# Editing a minibinder against a DUF2000 domain-containing protein

Our target is a DUF2000 domain-containing protein: MKAAIIVDTALPLGLIANSAAVLGASLGALHPEIIGEDLADLSGRRHAGITGLPIPILGADKERLRKLVDSAEHDDDIDFIAFNDVAQRCKSYKEYSELLATVPSDTLRYLALLVVGKKQAVNRLTGSLPLAK

We start from this 92-residue minibinder: GKYDHKKLIALLRKYVLGFAKKFGFKDPKEYMEDVVEQAKDHLDEIDRNLIKDVKNIMMNTAVDFGELTPENDAAMEKEIEKMLRKVKRKLQ

The site runs from a target helix bearing K119, N123, R124 and T126 into a loop spanning G127 to K133, with the target's K2, P56 and L58 nearby. The binder meets it mainly with helices 2 and 3. Every structure and binding effect we discuss is computed, and none has been measured. In each round, we compare an edit with the parent sequence, the best design so far.

## Round 1: D64S

We begin with D64S in binder helix 3, and predicted binding is about the same. D64 forms a salt bridge with target K2, while serine only grazes target K2, P54 and P56. The bridge therefore seems to add little here. We keep D64.

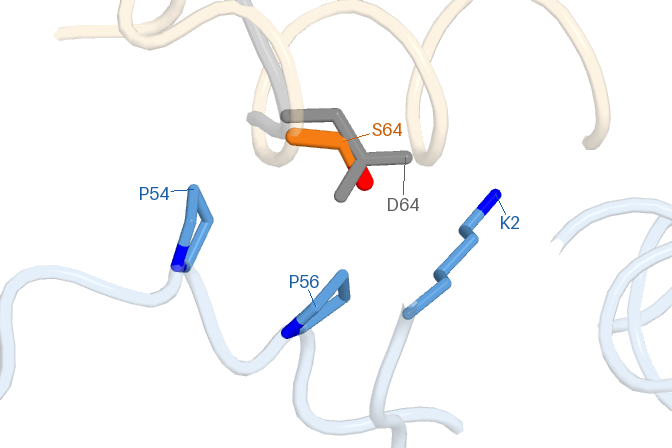
Binder edit D64S, with the old side chain in gray, the new one in orange, and target K2, P54 and P56 in blue. Dashes in these pictures mark polar contacts in a single prediction; only those that persist from model to model count as bonds in the text.

## Round 2: D34E

D34E, in helix 2, is predicted to bind worse. Aspartate pairs with target K119, but the glutamate variant cannot be placed reliably. Since the charge is unchanged, we might infer that the extra methylene suits this spot poorly. D34 stays.

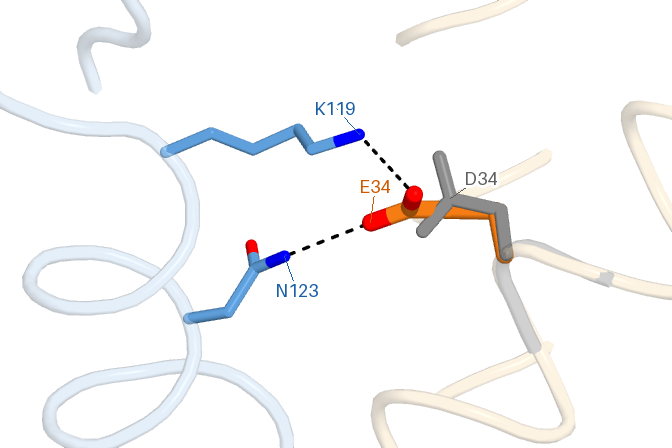
D34E beside target K119 and N123.

## Round 3: N60Q

With N60Q in helix 3, the design is predicted to bind much as before. Asparagine rests against target L58 and hydrogen-bonds to the backbone of target L129. The longer glutamine keeps both, and also touches target G127 and bonds to the T126 backbone. These additions bring no evident benefit, so the parent sequence stands.

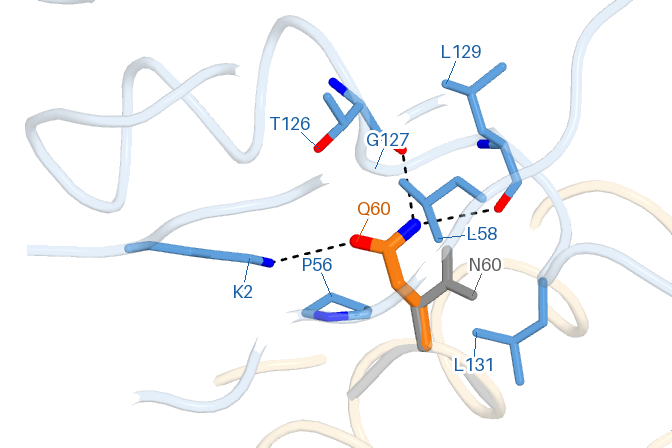
N60Q among target L58, T126, G127 and L129.

## Round 4: N56D

N56D, also in helix 3, is predicted to bind worse. N56 lies along target S128, L129 and P130 and hydrogen-bonds to the S128 backbone. With aspartate, we get no dependable bound structure. Aspartate has nearly the same shape, but it is charged and lacks the amide's hydrogen-bond donor, and either difference could matter. We retain N56.

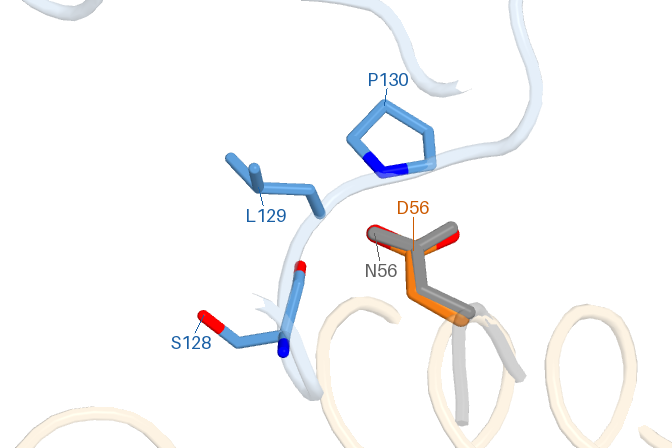
N56D next to target S128, L129 and P130.

## Round 5: Q38I

Q38I, in helix 2, is predicted to bind far better. Glutamine leans on target N123, whereas isoleucine covers both N123 and G127. Glycine leaves the backbone exposed, and a branched, nonpolar side chain plausibly fits well over that patch. Meanwhile, binder N60 trades its backbone hydrogen bond with target L129 for one with T126. We carry Q38I forward.

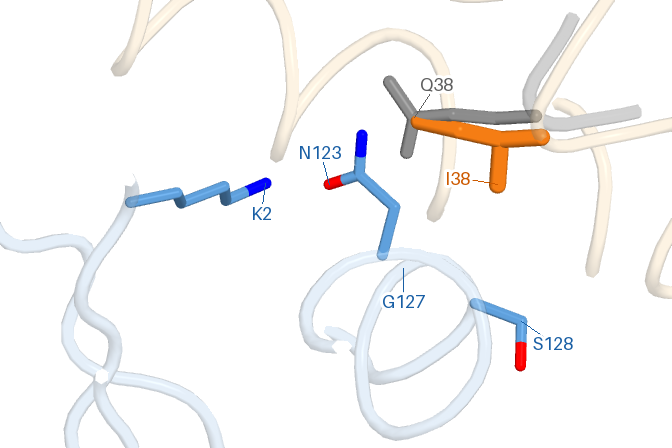
Q38I with target N123, G127 and S128.

## Round 6: N56I

Next comes N56I, which is predicted to bind far worse than the new parent sequence. Where asparagine bonds to the backbone of target S128, isoleucine yields no trustworthy arrangement. Its side chain cannot make that bond, which is a likely reason, and we discard the edit.

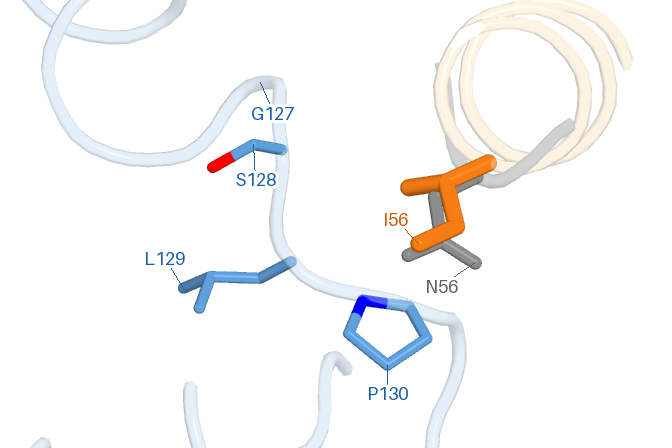
N56I alongside the target loop from G127 to P130.

## Round 7: E37H

E37H, in helix 2, leaves predicted binding essentially unchanged. Neither glutamate nor histidine holds a lasting contact with the target, even though binder I38 is next door. Consecutive residues in a helix point about 100 degrees apart, so neighbours can have very different roles. E37 remains.

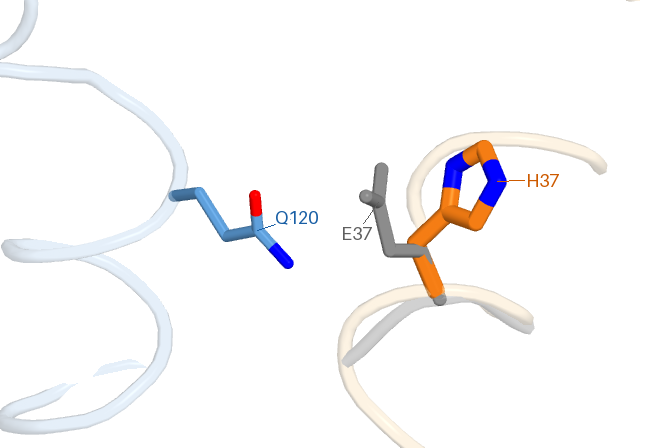
E37H near target Q120.

## Round 8: E37D

At the same position, E37D is predicted to bind about as well as the parent sequence. The shorter acid also fails to engage the target consistently, so the interface seems indifferent to the swap. We leave it behind.

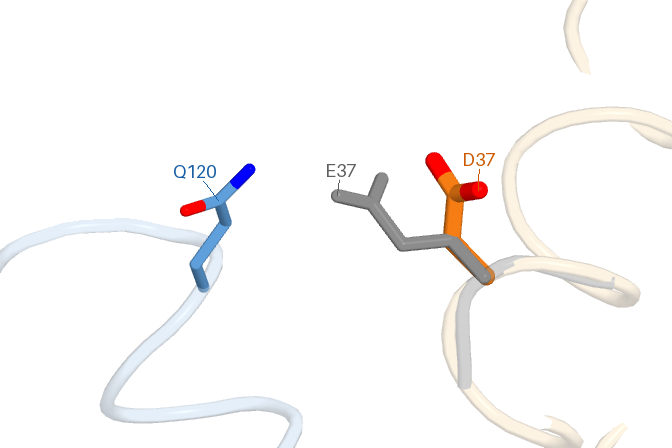
E37D near target Q120.

## Round 9: E45Q

Further along helix 2, E45Q makes no appreciable difference to predicted binding. In the starting design, E45 has a salt bridge with target R64, but in this parent sequence it only hydrogen-bonds to target S128. Glutamine preserves that bond, which suggests the charge is dispensable. We stay with E45.

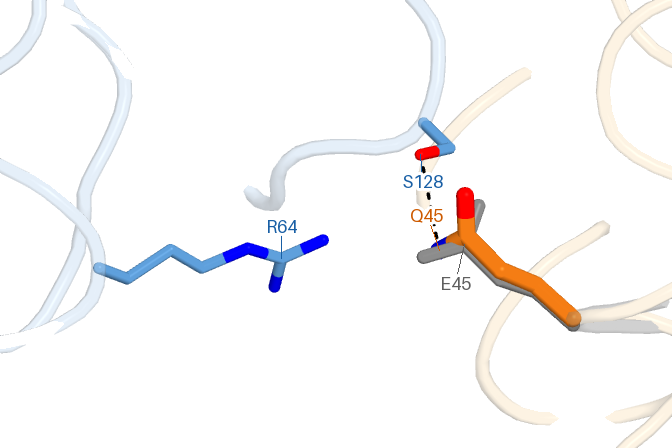
E45Q with target R64 and S128.

## Round 10: E45R

E45R reverses the charge, and the design is again predicted to bind about equally well. Arginine still bonds to target S128, although it brings a positive charge close to target R64. Perhaps these flexible side chains and the surrounding water soften the repulsion. The parent sequence is unchanged.

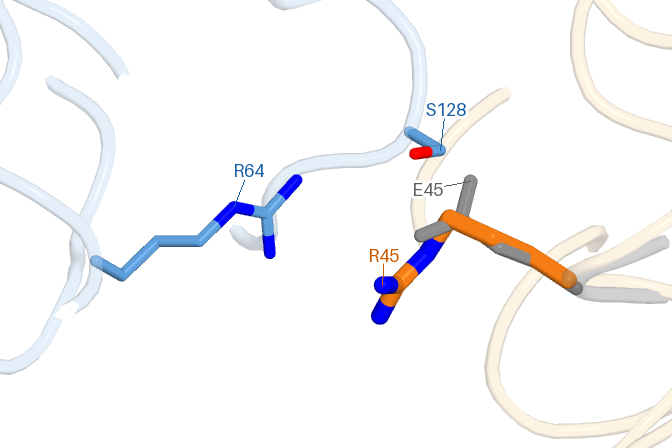
E45R with target R64 and S128.

## Round 11: N60Q

We revisit N60Q, now with I38 in the binder, and predicted binding holds level. Here asparagine touches target L58 and bonds to the backbone at T126 and G127. Glutamine adds packing against target P56 and G127 and a bond to the L129 backbone, while binder I57 loses contact with target S128. The gains and the loss may offset each other. We keep N60.

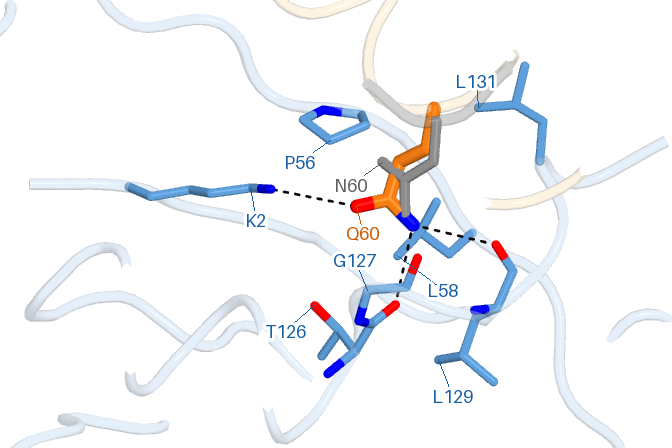
N60Q among target P56, L58, T126, G127 and L129.

## Round 12: N56M

With N56M, the design is predicted to bind far worse. Asparagine's fit against target S128, L129 and P130 gives way to a complex too uncertain to interpret. Methionine is flexible, but flexibility presumably cannot replace an amide's bond to the S128 backbone. N56 stays.

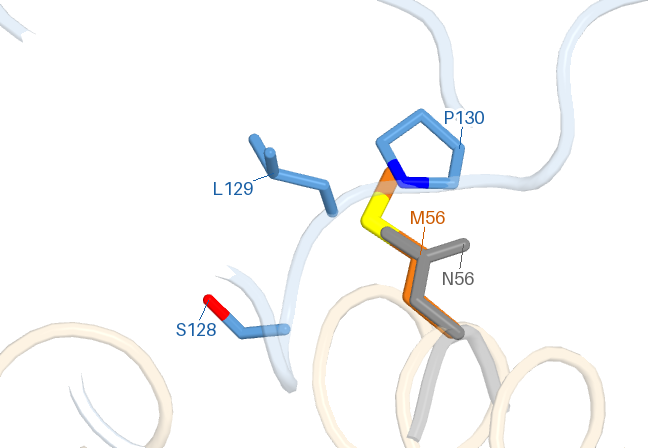
N56M beside target S128, L129 and P130.

## Round 13: D53Y

D53Y, in helix 3, is predicted to bind better. We exchange a small acid for a large, neutral aromatic, yet both only brush target S128, so the contacts do not explain the gain. Y53 joins I38 in the parent sequence.

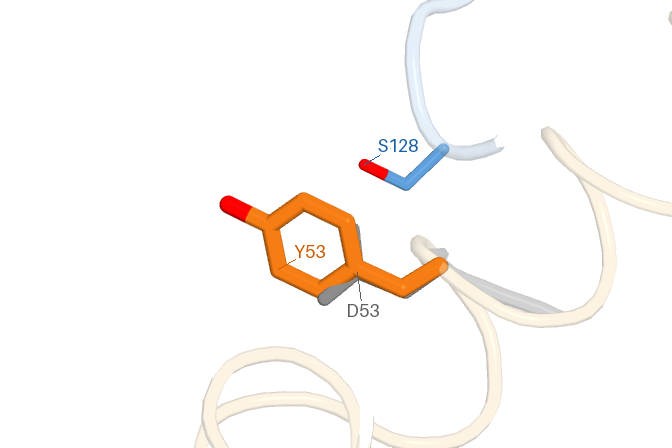
D53Y near target S128.

## Round 14: N56L

For N56L, the prediction is far worse binding. Leucine still sits against target S128 and P130, but asparagine's contact with L129 and its bond to the S128 backbone are gone. Leucine roughly resembles asparagine in shape, so filling the space appears insufficient. A need for the amide would fit the results with aspartate, isoleucine and methionine too. We drop the edit.

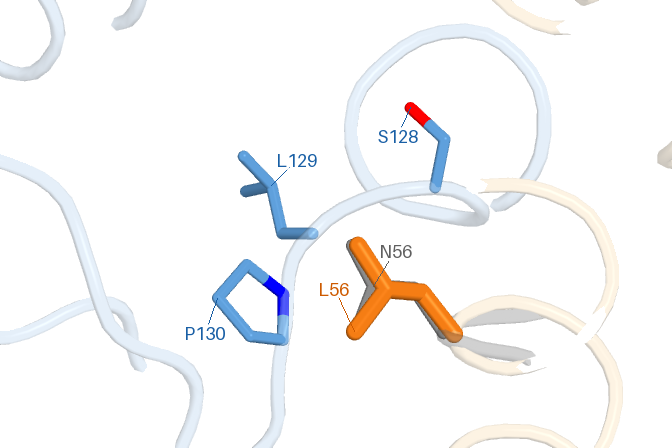
N56L beside target S128, L129 and P130.

## Round 15: D64S

We return to D64S, now on top of Q38I+D53Y, and it is predicted to bind better. As before, the salt bridge to target K2 is replaced by glancing contact with K2, P54 and P56. This time binder N60 gains a bond to the backbone of target L129, while binder N56 loses its packing against target S128 but keeps its hydrogen bond.

The added bond may help, though N60Q reaches the same backbone without benefit. What we can say is that an edit neutral in one sequence can be favored in another. We adopt S64.

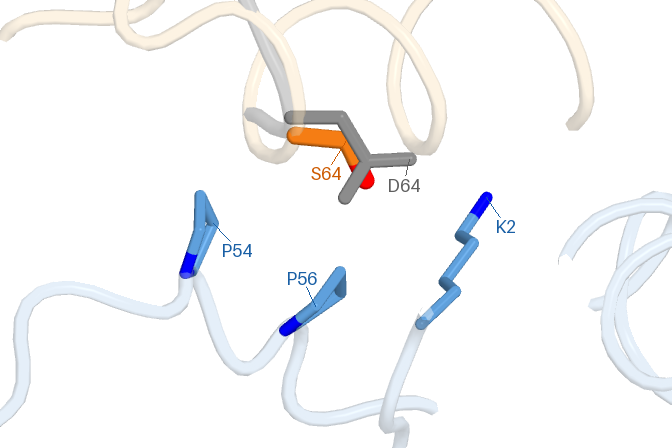
D64S with target K2, P54 and P56.

## Round 16: V63F

V63F, in helix 3, is predicted to bind neither better nor worse. Valine nestles against target P56 and L131, and the larger ring also reaches I55. However, binder M59 loses contact with target L131, and binder N60 loses its bond to the target L129 backbone. The extra bulk may gain surface at its neighbours' expense. We keep V63.

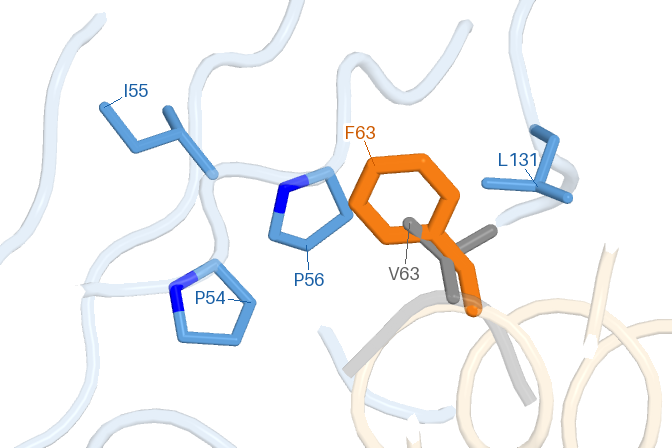
V63F among target P54, I55, P56 and L131.

## Round 17: I38S

Back in helix 2, I38S is predicted to bind worse. Serine scarcely reaches target N123 and G127, the patch that isoleucine covers. Binder I57 also loses contact with target S128, and binder N60 loses its bond to the target T126 backbone. New packing by binder D34, N56 and N60, against target K119, S128 and L131 respectively, apparently fails to compensate. The result supports a role for nonpolar bulk here, and I38 stays.

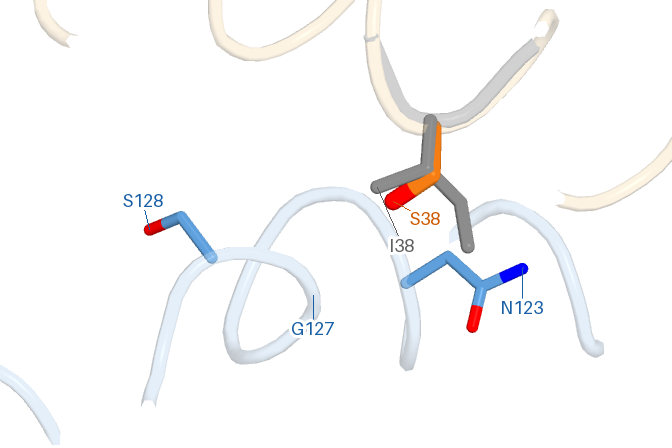
I38S with target N123, G127 and S128.

## Round 18: D73E

D73E, in helix 4, leaves predicted binding about where it is. Although D73 pairs with target K133 in the starting design, it has no persistent partner in this parent sequence, and the longer glutamate finds none either. We retain D73.

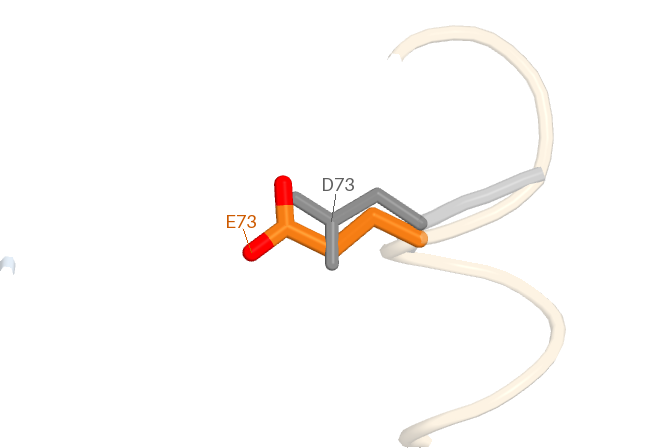
D73E, with no target residue close enough to be drawn.

## Q38I+D53Y+D64S

The best design overall carries Q38I+D53Y+D64S. It is predicted to bind far better than the starting design, and its interface is modelled with confidence.

Here is its sequence: GKYDHKKLIALLRKYVLGFAKKFGFKDPKEYMEDVVEIAKDHLDEIDRNLIKYVKNIMMNTAVSFGELTPENDAAMEKEIEKMLRKVKRKLQ

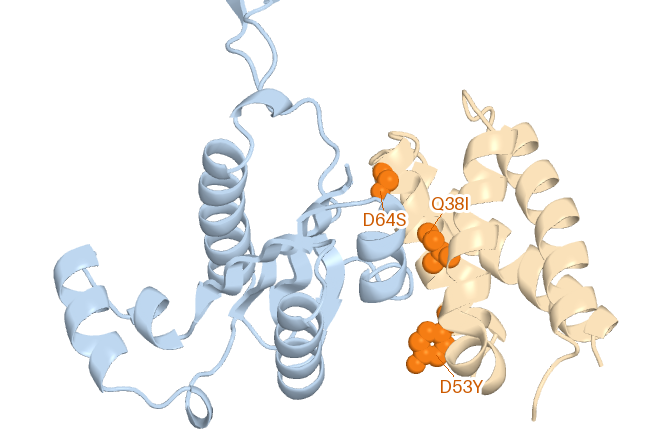
The whole final complex, with the target in pale blue, the binder in pale orange, and the side chains changed by Q38I+D53Y+D64S as orange spheres.

So what does this target want from a binder? The predictions favor amides that bond to its backbone from T126 to L129, flanked by nonpolar packing. On the binder, that means asparagine at 56, asparagine or glutamine at 60, and isoleucine at 38 over target N123 and G127. At binder position 63, valine or phenylalanine serves against target P56 and L131. Tyrosine is favored at 53 for unclear reasons, and serine at 64 once I38 and Y53 are present.

Around that core, binder D34 pairs with target K119, and position 45 bonds to target S128 with acidic, neutral or basic polar side chains. The modelled interface also includes binder D41 against target R124, H42 at N123, R124 and S128, I57 against S128, M59 against L131, and E77 paired with K133, though no edit tests these.

The predictions argue most strongly against hydrophobic replacements for binder N56. They also disfavor aspartate there, shrinking I38 to serine, and lengthening D34 to glutamate.